The target is preprotein translocase subunit SecA from Xanthomonadaceae.

Target sequence: MDAISLEDLALLDVLHRIDQGIELVHGDGVIRQRMVESGLIEDDADGLRLTTAGIELCKSLQHRVAADAQAEKILQQRAVAEADANGAQAAAASG

Starting minibinder: SSRLEELVEIYVRGLVVAARLGKKVDEELFRRAARQVAEKAGEPSPEAVEEAYRMLVERYRAAQ

Backbone model:
């Protein structure tokens, strides 16, 4: 199971901002142009909007982020449980 | 190079998002990101990796 990349997180953030009508920050020109060239957004005089492909990718990335966060939570819960078990086991062995 | 700087911009955004999601943004993540930036820019030299690392840290801190 591969973790979501930093590049994918950046892409998700921009897609989500455009979908929500939030102005892009200064310096976003590179990612904007890449997204126009990839057919994910349309850029005209009136502003930016997601294409159908952009909407679908945004949803897909949101689901991947949610899945990644859930997997991380489960692994953290297992690590805590293992630490508790190891501590109890070590105490018993010492004891 | 301008391609290195372009990728740094993208990766800084990714780091900011990762932090908002509660992921640990530490030295190891910066170093891994720097290597990825240099590789994707076509400049996998240690010099390019160090430059990318420095820019990532500096710009990430400025975006906090």

The structures and the effect of each sequence change are computed predictions, not measurements.

The first variant carries R3P, Y11F and R13K, and is predicted to perform better against the target than the starting design. All three lie in the binder's first helix. Proline removes a positive charge near target R34, plausibly easing repulsion, while phenylalanine keeps tyrosine's contacts with target L6 and E7. Lysine preserves the salt bridges to target D13 and D28 and also reaches I31, and binder I10 gains contact with target V30 and I31. No single substitution can be credited, and all three pass into the incumbent, the best design so far.

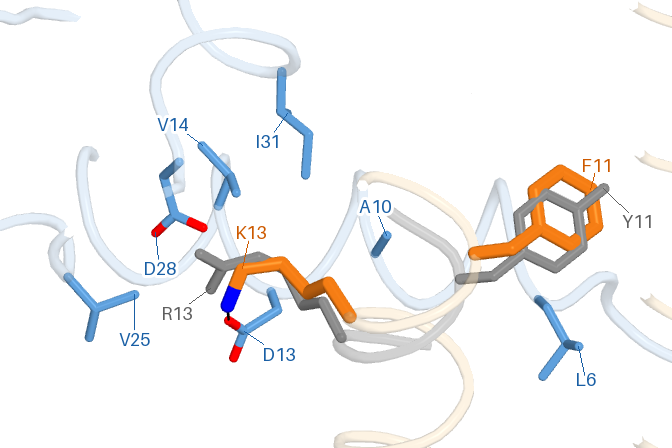
R13K and Y11F near target L6, D13, D28 and I31, with old side chains in gray, new ones in orange and target residues in blue. Only one of the repeated predictions is pictured each time, with dashes for its possible hydrogen bonds; a bond that most other predictions lack is treated as absent in the text.

For E6Q, I10L and G14E, the predicted outcome relative to the incumbent is a large loss. Binder I10 lies against target E7, V30, I31 and R34, and binder G14 grazes target L6, L9 and A10. The variant cannot be placed reliably on the target, perhaps because glutamate puts bulk and charge where glycine allows a close approach.

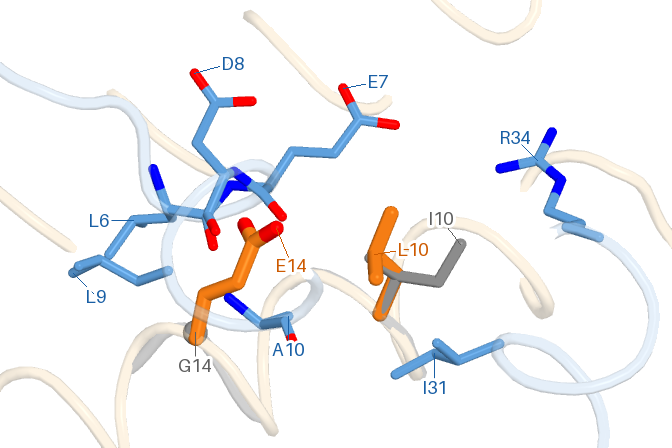
I10L and G14E, laid onto the incumbent's pose, near target L6, A10, I31 and R34.

The L7I and R20W variant is expected to lose affinity. Binder L7 brushes target E7 and R34, and binder R20 sits near target R17, but neither replacement holds a contact. Binder K13 also slips off target I31. Removing a pairing of like charges is evidently not enough here.

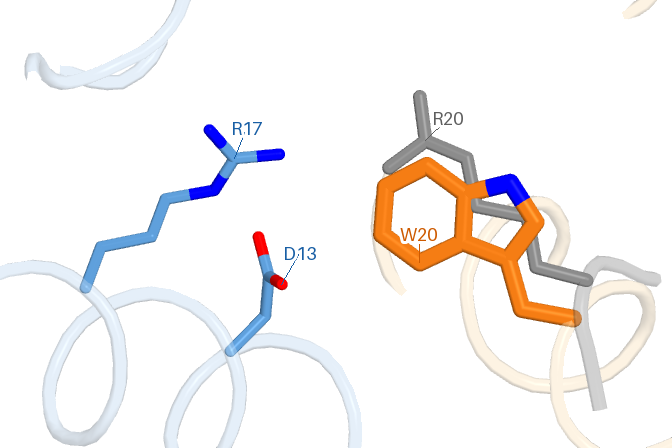
R20W beside target D13 and R17.

With K13Y, G14Y and A18F, affinity is estimated to be far lower than the incumbent's. No dependable complex emerges. Tyrosine cannot reproduce the lysine's salt bridges, and rings at binder positions 14 and 18 may crowd target L6 and L9.

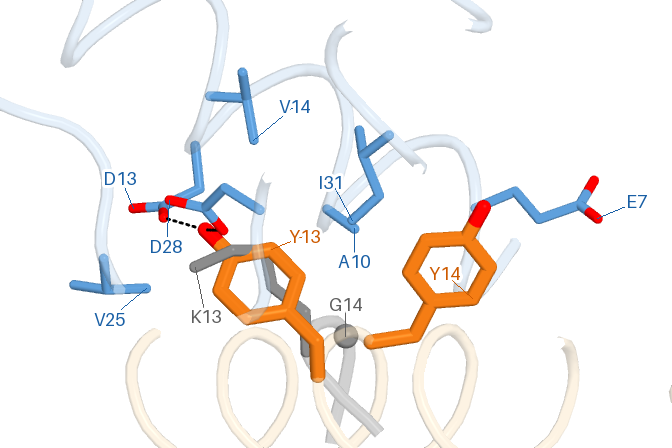
K13Y and G14Y with target A10, D13, V14 and D28.

The variant combining I10V, G14D and L29Y is predicted to perform far worse than the incumbent. Its placement is uncertain. Valine shortens a well-packed side chain, and tyrosine enlarges a second-helix residue near target L6, but the feature shared with the earlier large losses is the replacement of binder G14.

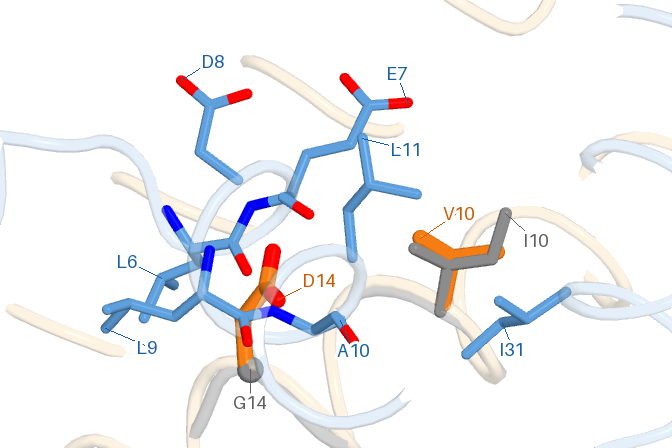
G14D and I10V, superimposed on the incumbent's pose, near target L6, E7, A10 and I31.

The computed outcome for F11Y, K13A and L21N is a large loss. No bound arrangement is well supported, although binder G14 is intact. The starting design accommodates Y11, and binder L21 only skims target L9, so suspicion falls on losing the lysine that bridges target D13 and D28.

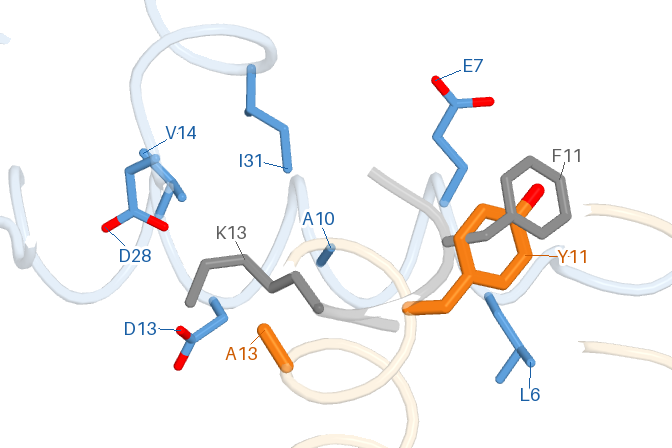
K13A and F11Y with target L6, E7, D13 and D28.

The E6V and A18L variant is predicted to lose affinity. Valine keeps the contact with target V30, though binder I10 loses its own. Leucine rests against target L6 and L9, which alanine hardly reaches. Added hydrophobic contact therefore does not guarantee improvement.

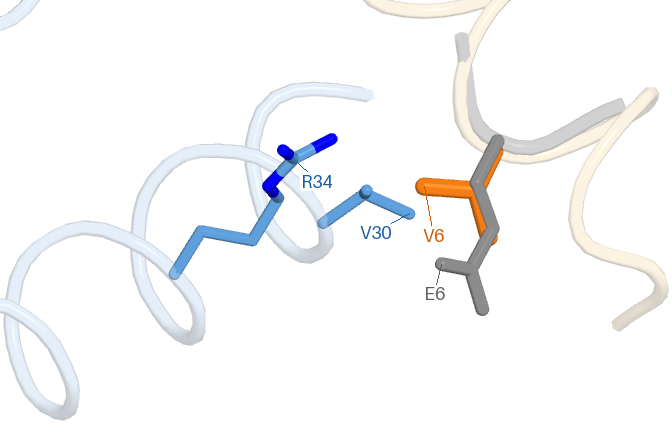
E6V beside target V30 and R34.

For E6Y, K13M and K23H, estimated affinity is far below the incumbent's. The variant finds no convincing position. Methionine has roughly lysine's reach without its charge, and histidine is probably a poor substitute for binder K23, a loop residue that pairs with target D68 and E72.

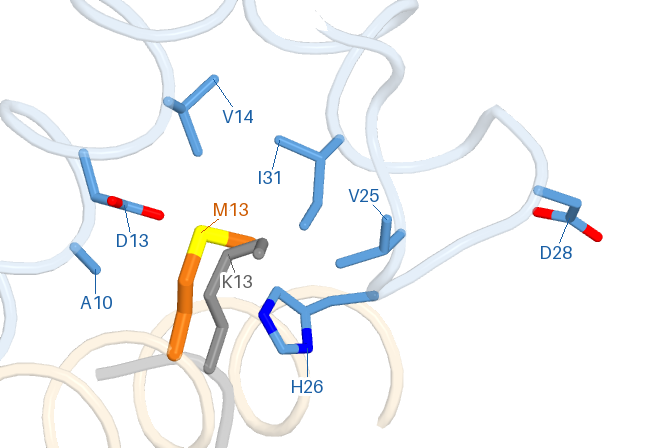
K13M among target A10, D13, D28 and I31.

Against the target, the E9D, I10M and L15V variant is modelled as performing worse than the incumbent. Valine still meets target L6, but the shorter aspartate leaves target V30. Methionine retains target E7 and I31 while giving up V30 and R34, suggesting that branched isoleucine fits this patch better.

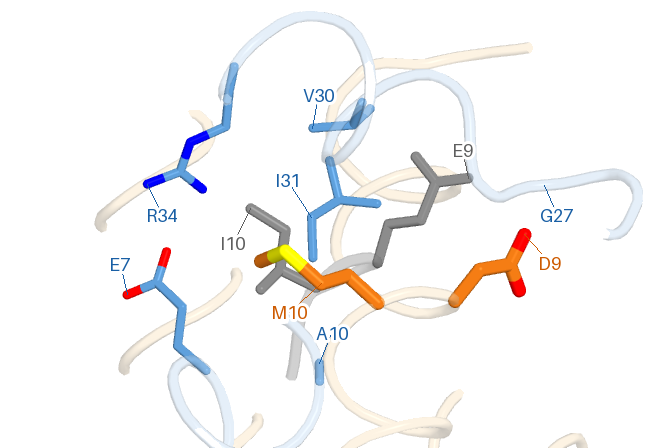
I10M and E9D near target E7, V30, I31 and R34.

K13L, V17W and K40R together give a large predicted loss. Binder V17 normally lies against target L9 and D13, and binder K40 pairs with target E7. The new contacts cannot be determined, but once more an uncharged residue at binder position 13 accompanies a steep decline.

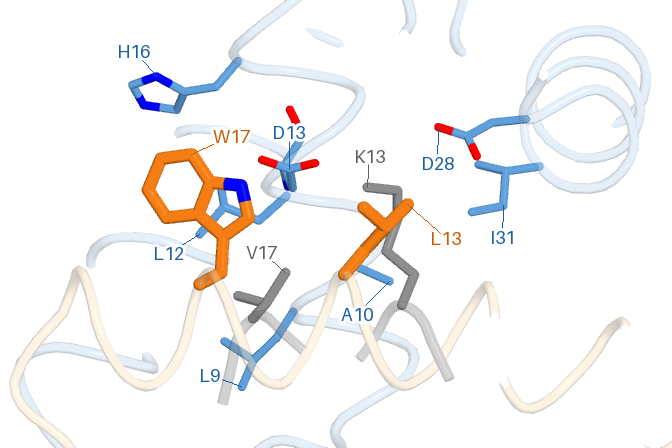
K13L and V17W with target L9, D13 and D28.

The F11W and G14L variant is expected to lose much of the incumbent's affinity. Both substitutions add bulk near target L6, and no reliable complex results. Acidic, aromatic and aliphatic replacements of binder G14 have now fared alike, which points to a lack of room, although none is tested alone.

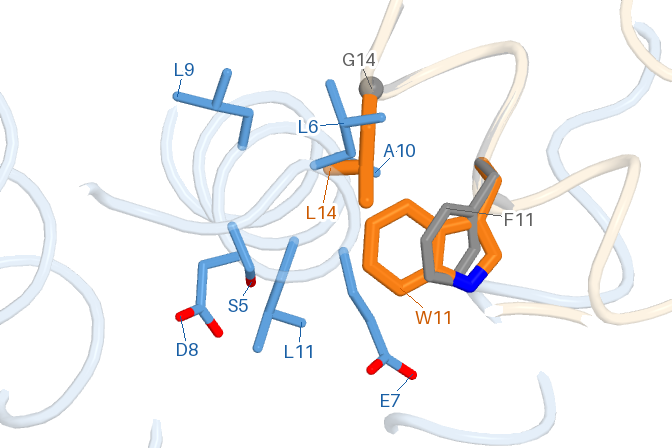
G14L and F11W, laid onto the incumbent's pose, near target L6, E7, L9 and A10.

With L15A and L29R, affinity is estimated to be higher than the incumbent's. Alanine still touches target L6. Where binder L29 only grazes that residue, arginine lies against it and donates a hydrogen bond to the backbone of target I4. A long side chain with a polar tip seems suited to this junction of loop and helix. Although binder I10 loses contact with target R34, the variant becomes the incumbent.

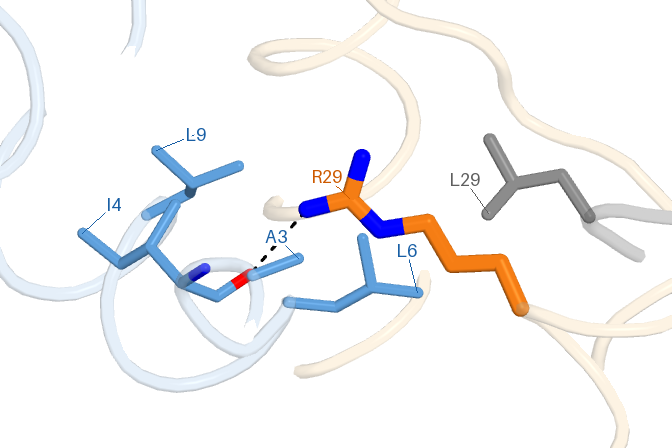
L29R beside target I4, L6 and L9.

The E9M and A15H variant is predicted to perform worse than this new incumbent. Binder position 9 shifts from target V30 to G27. Histidine stays on target L6, but binder R29 loses both its contact there and its hydrogen bond, possibly because the ring displaces it.

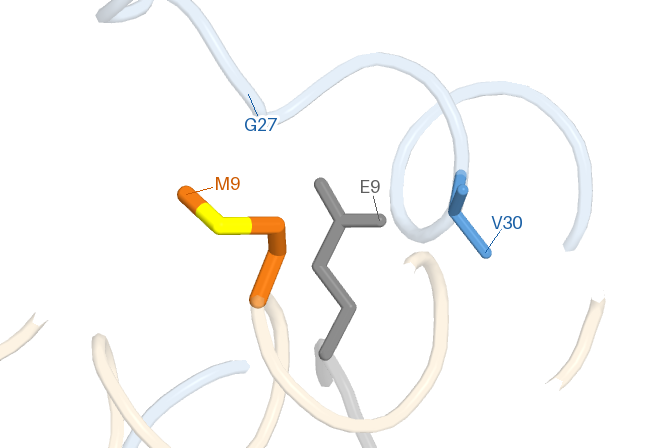
E9M near target G27 and V30.

For L7P and F30A, the computed outcome is a loss. Proline gives up the leucine's contact with target R34 and may distort the first helix. Binder position 30 has no persistent contact before or after, so any effect there is probably on the binder's own fold.

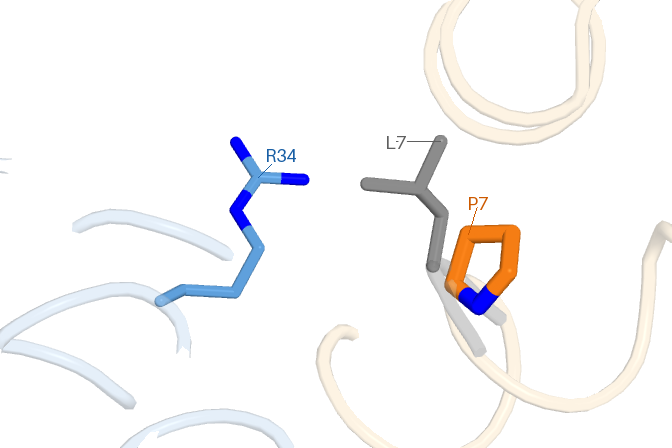
L7P beside target R34.

The V12A, A18G and A48G variant is expected to gain affinity. Binder positions 12 and 48, the latter in the third helix, hold no lasting target contact, and G18 only brushes target L9. These contacts do not explain the gain, but smaller residues may let the binder settle differently. Binder I10 regains target R34, binder K23 reaches target L9, and binder R29 meets target D2, while binder K40 loses packing against target E7 but keeps its salt bridge. All three substitutions enter the incumbent.

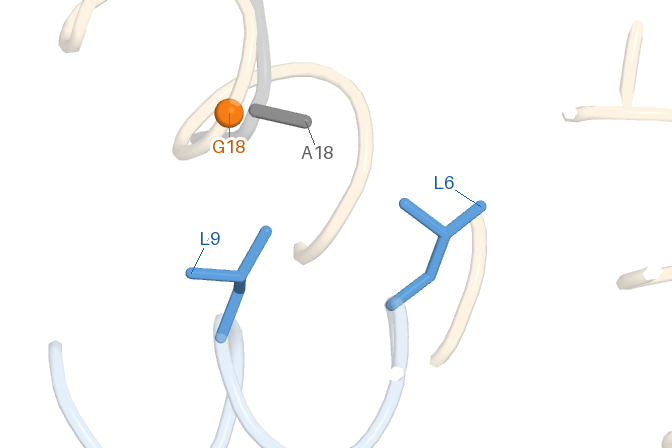
A18G near target L6 and L9.

With L21A, R29G and K40A, estimated affinity is lower than the incumbent's. None of the shortened residues engages the target. Glycine forfeits arginine's interactions with target D2, I4 and L6, and binder A40 cannot pair with target E7. Binder R20 also loses its salt bridge to target D13.

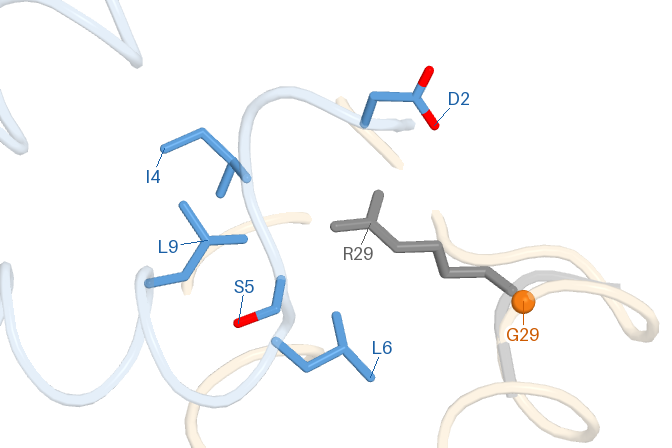
R29G with target D2, I4 and L6.

The E6K, V17Y and R20E variant is modelled as performing worse than the incumbent. Tyrosine adds contact with target L12, but the two charge reversals remove salt bridges from binder E6 to target R34 and from binder R20 to target D13. Those losses plausibly outweigh the extra packing.

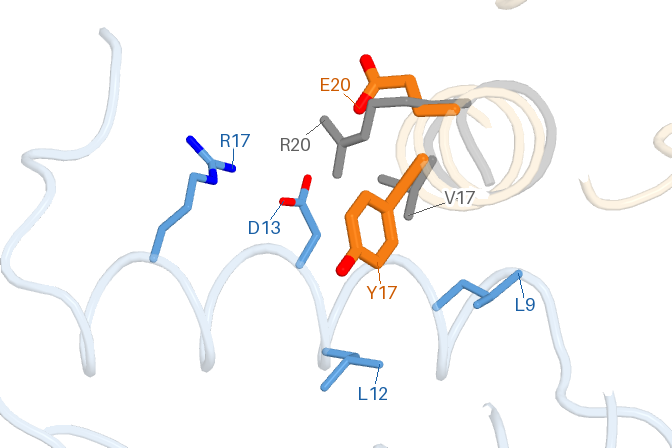
V17Y and R20E near target L9, L12, D13 and R17.

For V17R, G18E and A33M, the predicted outcome is a large loss. Binder V17 and G18 face target L9, and binder A33 rests on target L6. The variant has no trustworthy placement, perhaps because larger residues, two of them charged, crowd this hydrophobic surface.

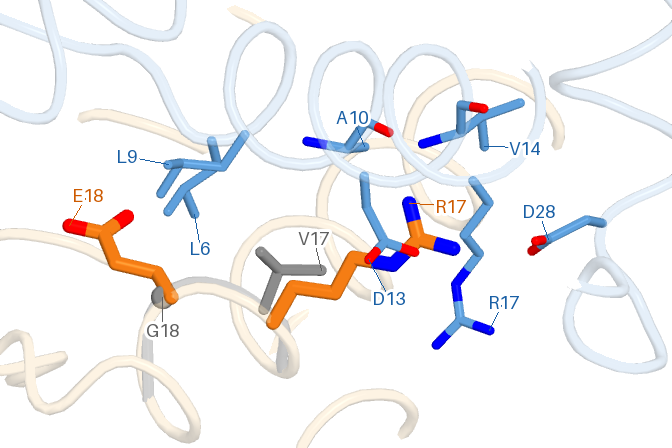
V17R and G18E, superimposed on the incumbent's pose, near target L6, L9, D13 and R17.

The best design overall carries R3P, Y11F, V12A, R13K, L15A, A18G, L29R and A48G. Its interface is modelled with confidence, and it is predicted to perform far better than the starting design.

Final sequence: SSPLEELVEIFAKGAVVGARLGKKVDEERFRRAARQVAEKAGEPSPEGVEEAYRMLVERYRAAQ

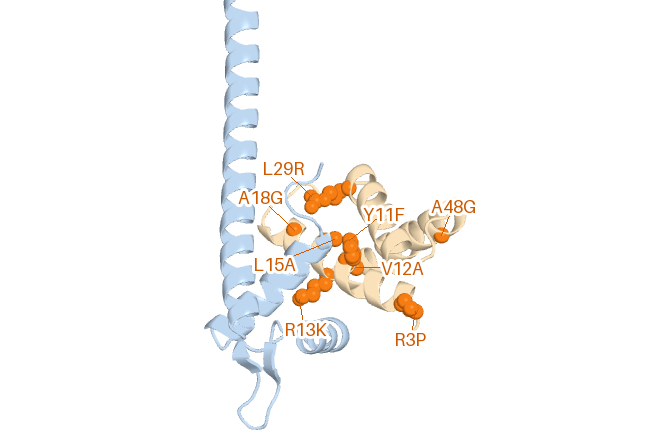
The final complex, with the target in pale blue, the binder in pale orange and side chains that differ from the start as orange spheres.

The predictions favor a binder whose first helix lies close against the target, with hydrophobic side chains of the right size. Binder I10 fits among target E7, V30, I31 and R34, binder F11 covers target L6 and E7, and binder V17 meets target L9 and D13. Small residues are preferred around the two target leucines: glycine at binder positions 14 and 18, and alanine at 15 and 33.

Around this core, the predictions favor complementary charges. Binder position 13 appears to need a positive side chain for target D13 and D28. Binder R29 and R32 pair with target D2, and R29 also bonds to the backbone of target I4. Binder E6, R20, K23 and K40 pair with target R34, D13, D68 and E7, respectively. Because the substitutions come in groups, each preference remains an inference. The clearest things to avoid are a bulky or charged residue at binder position 14 and an uncharged one at 13, followed by added bulk at 18 and the removal or reversal of the charges that form salt bridges.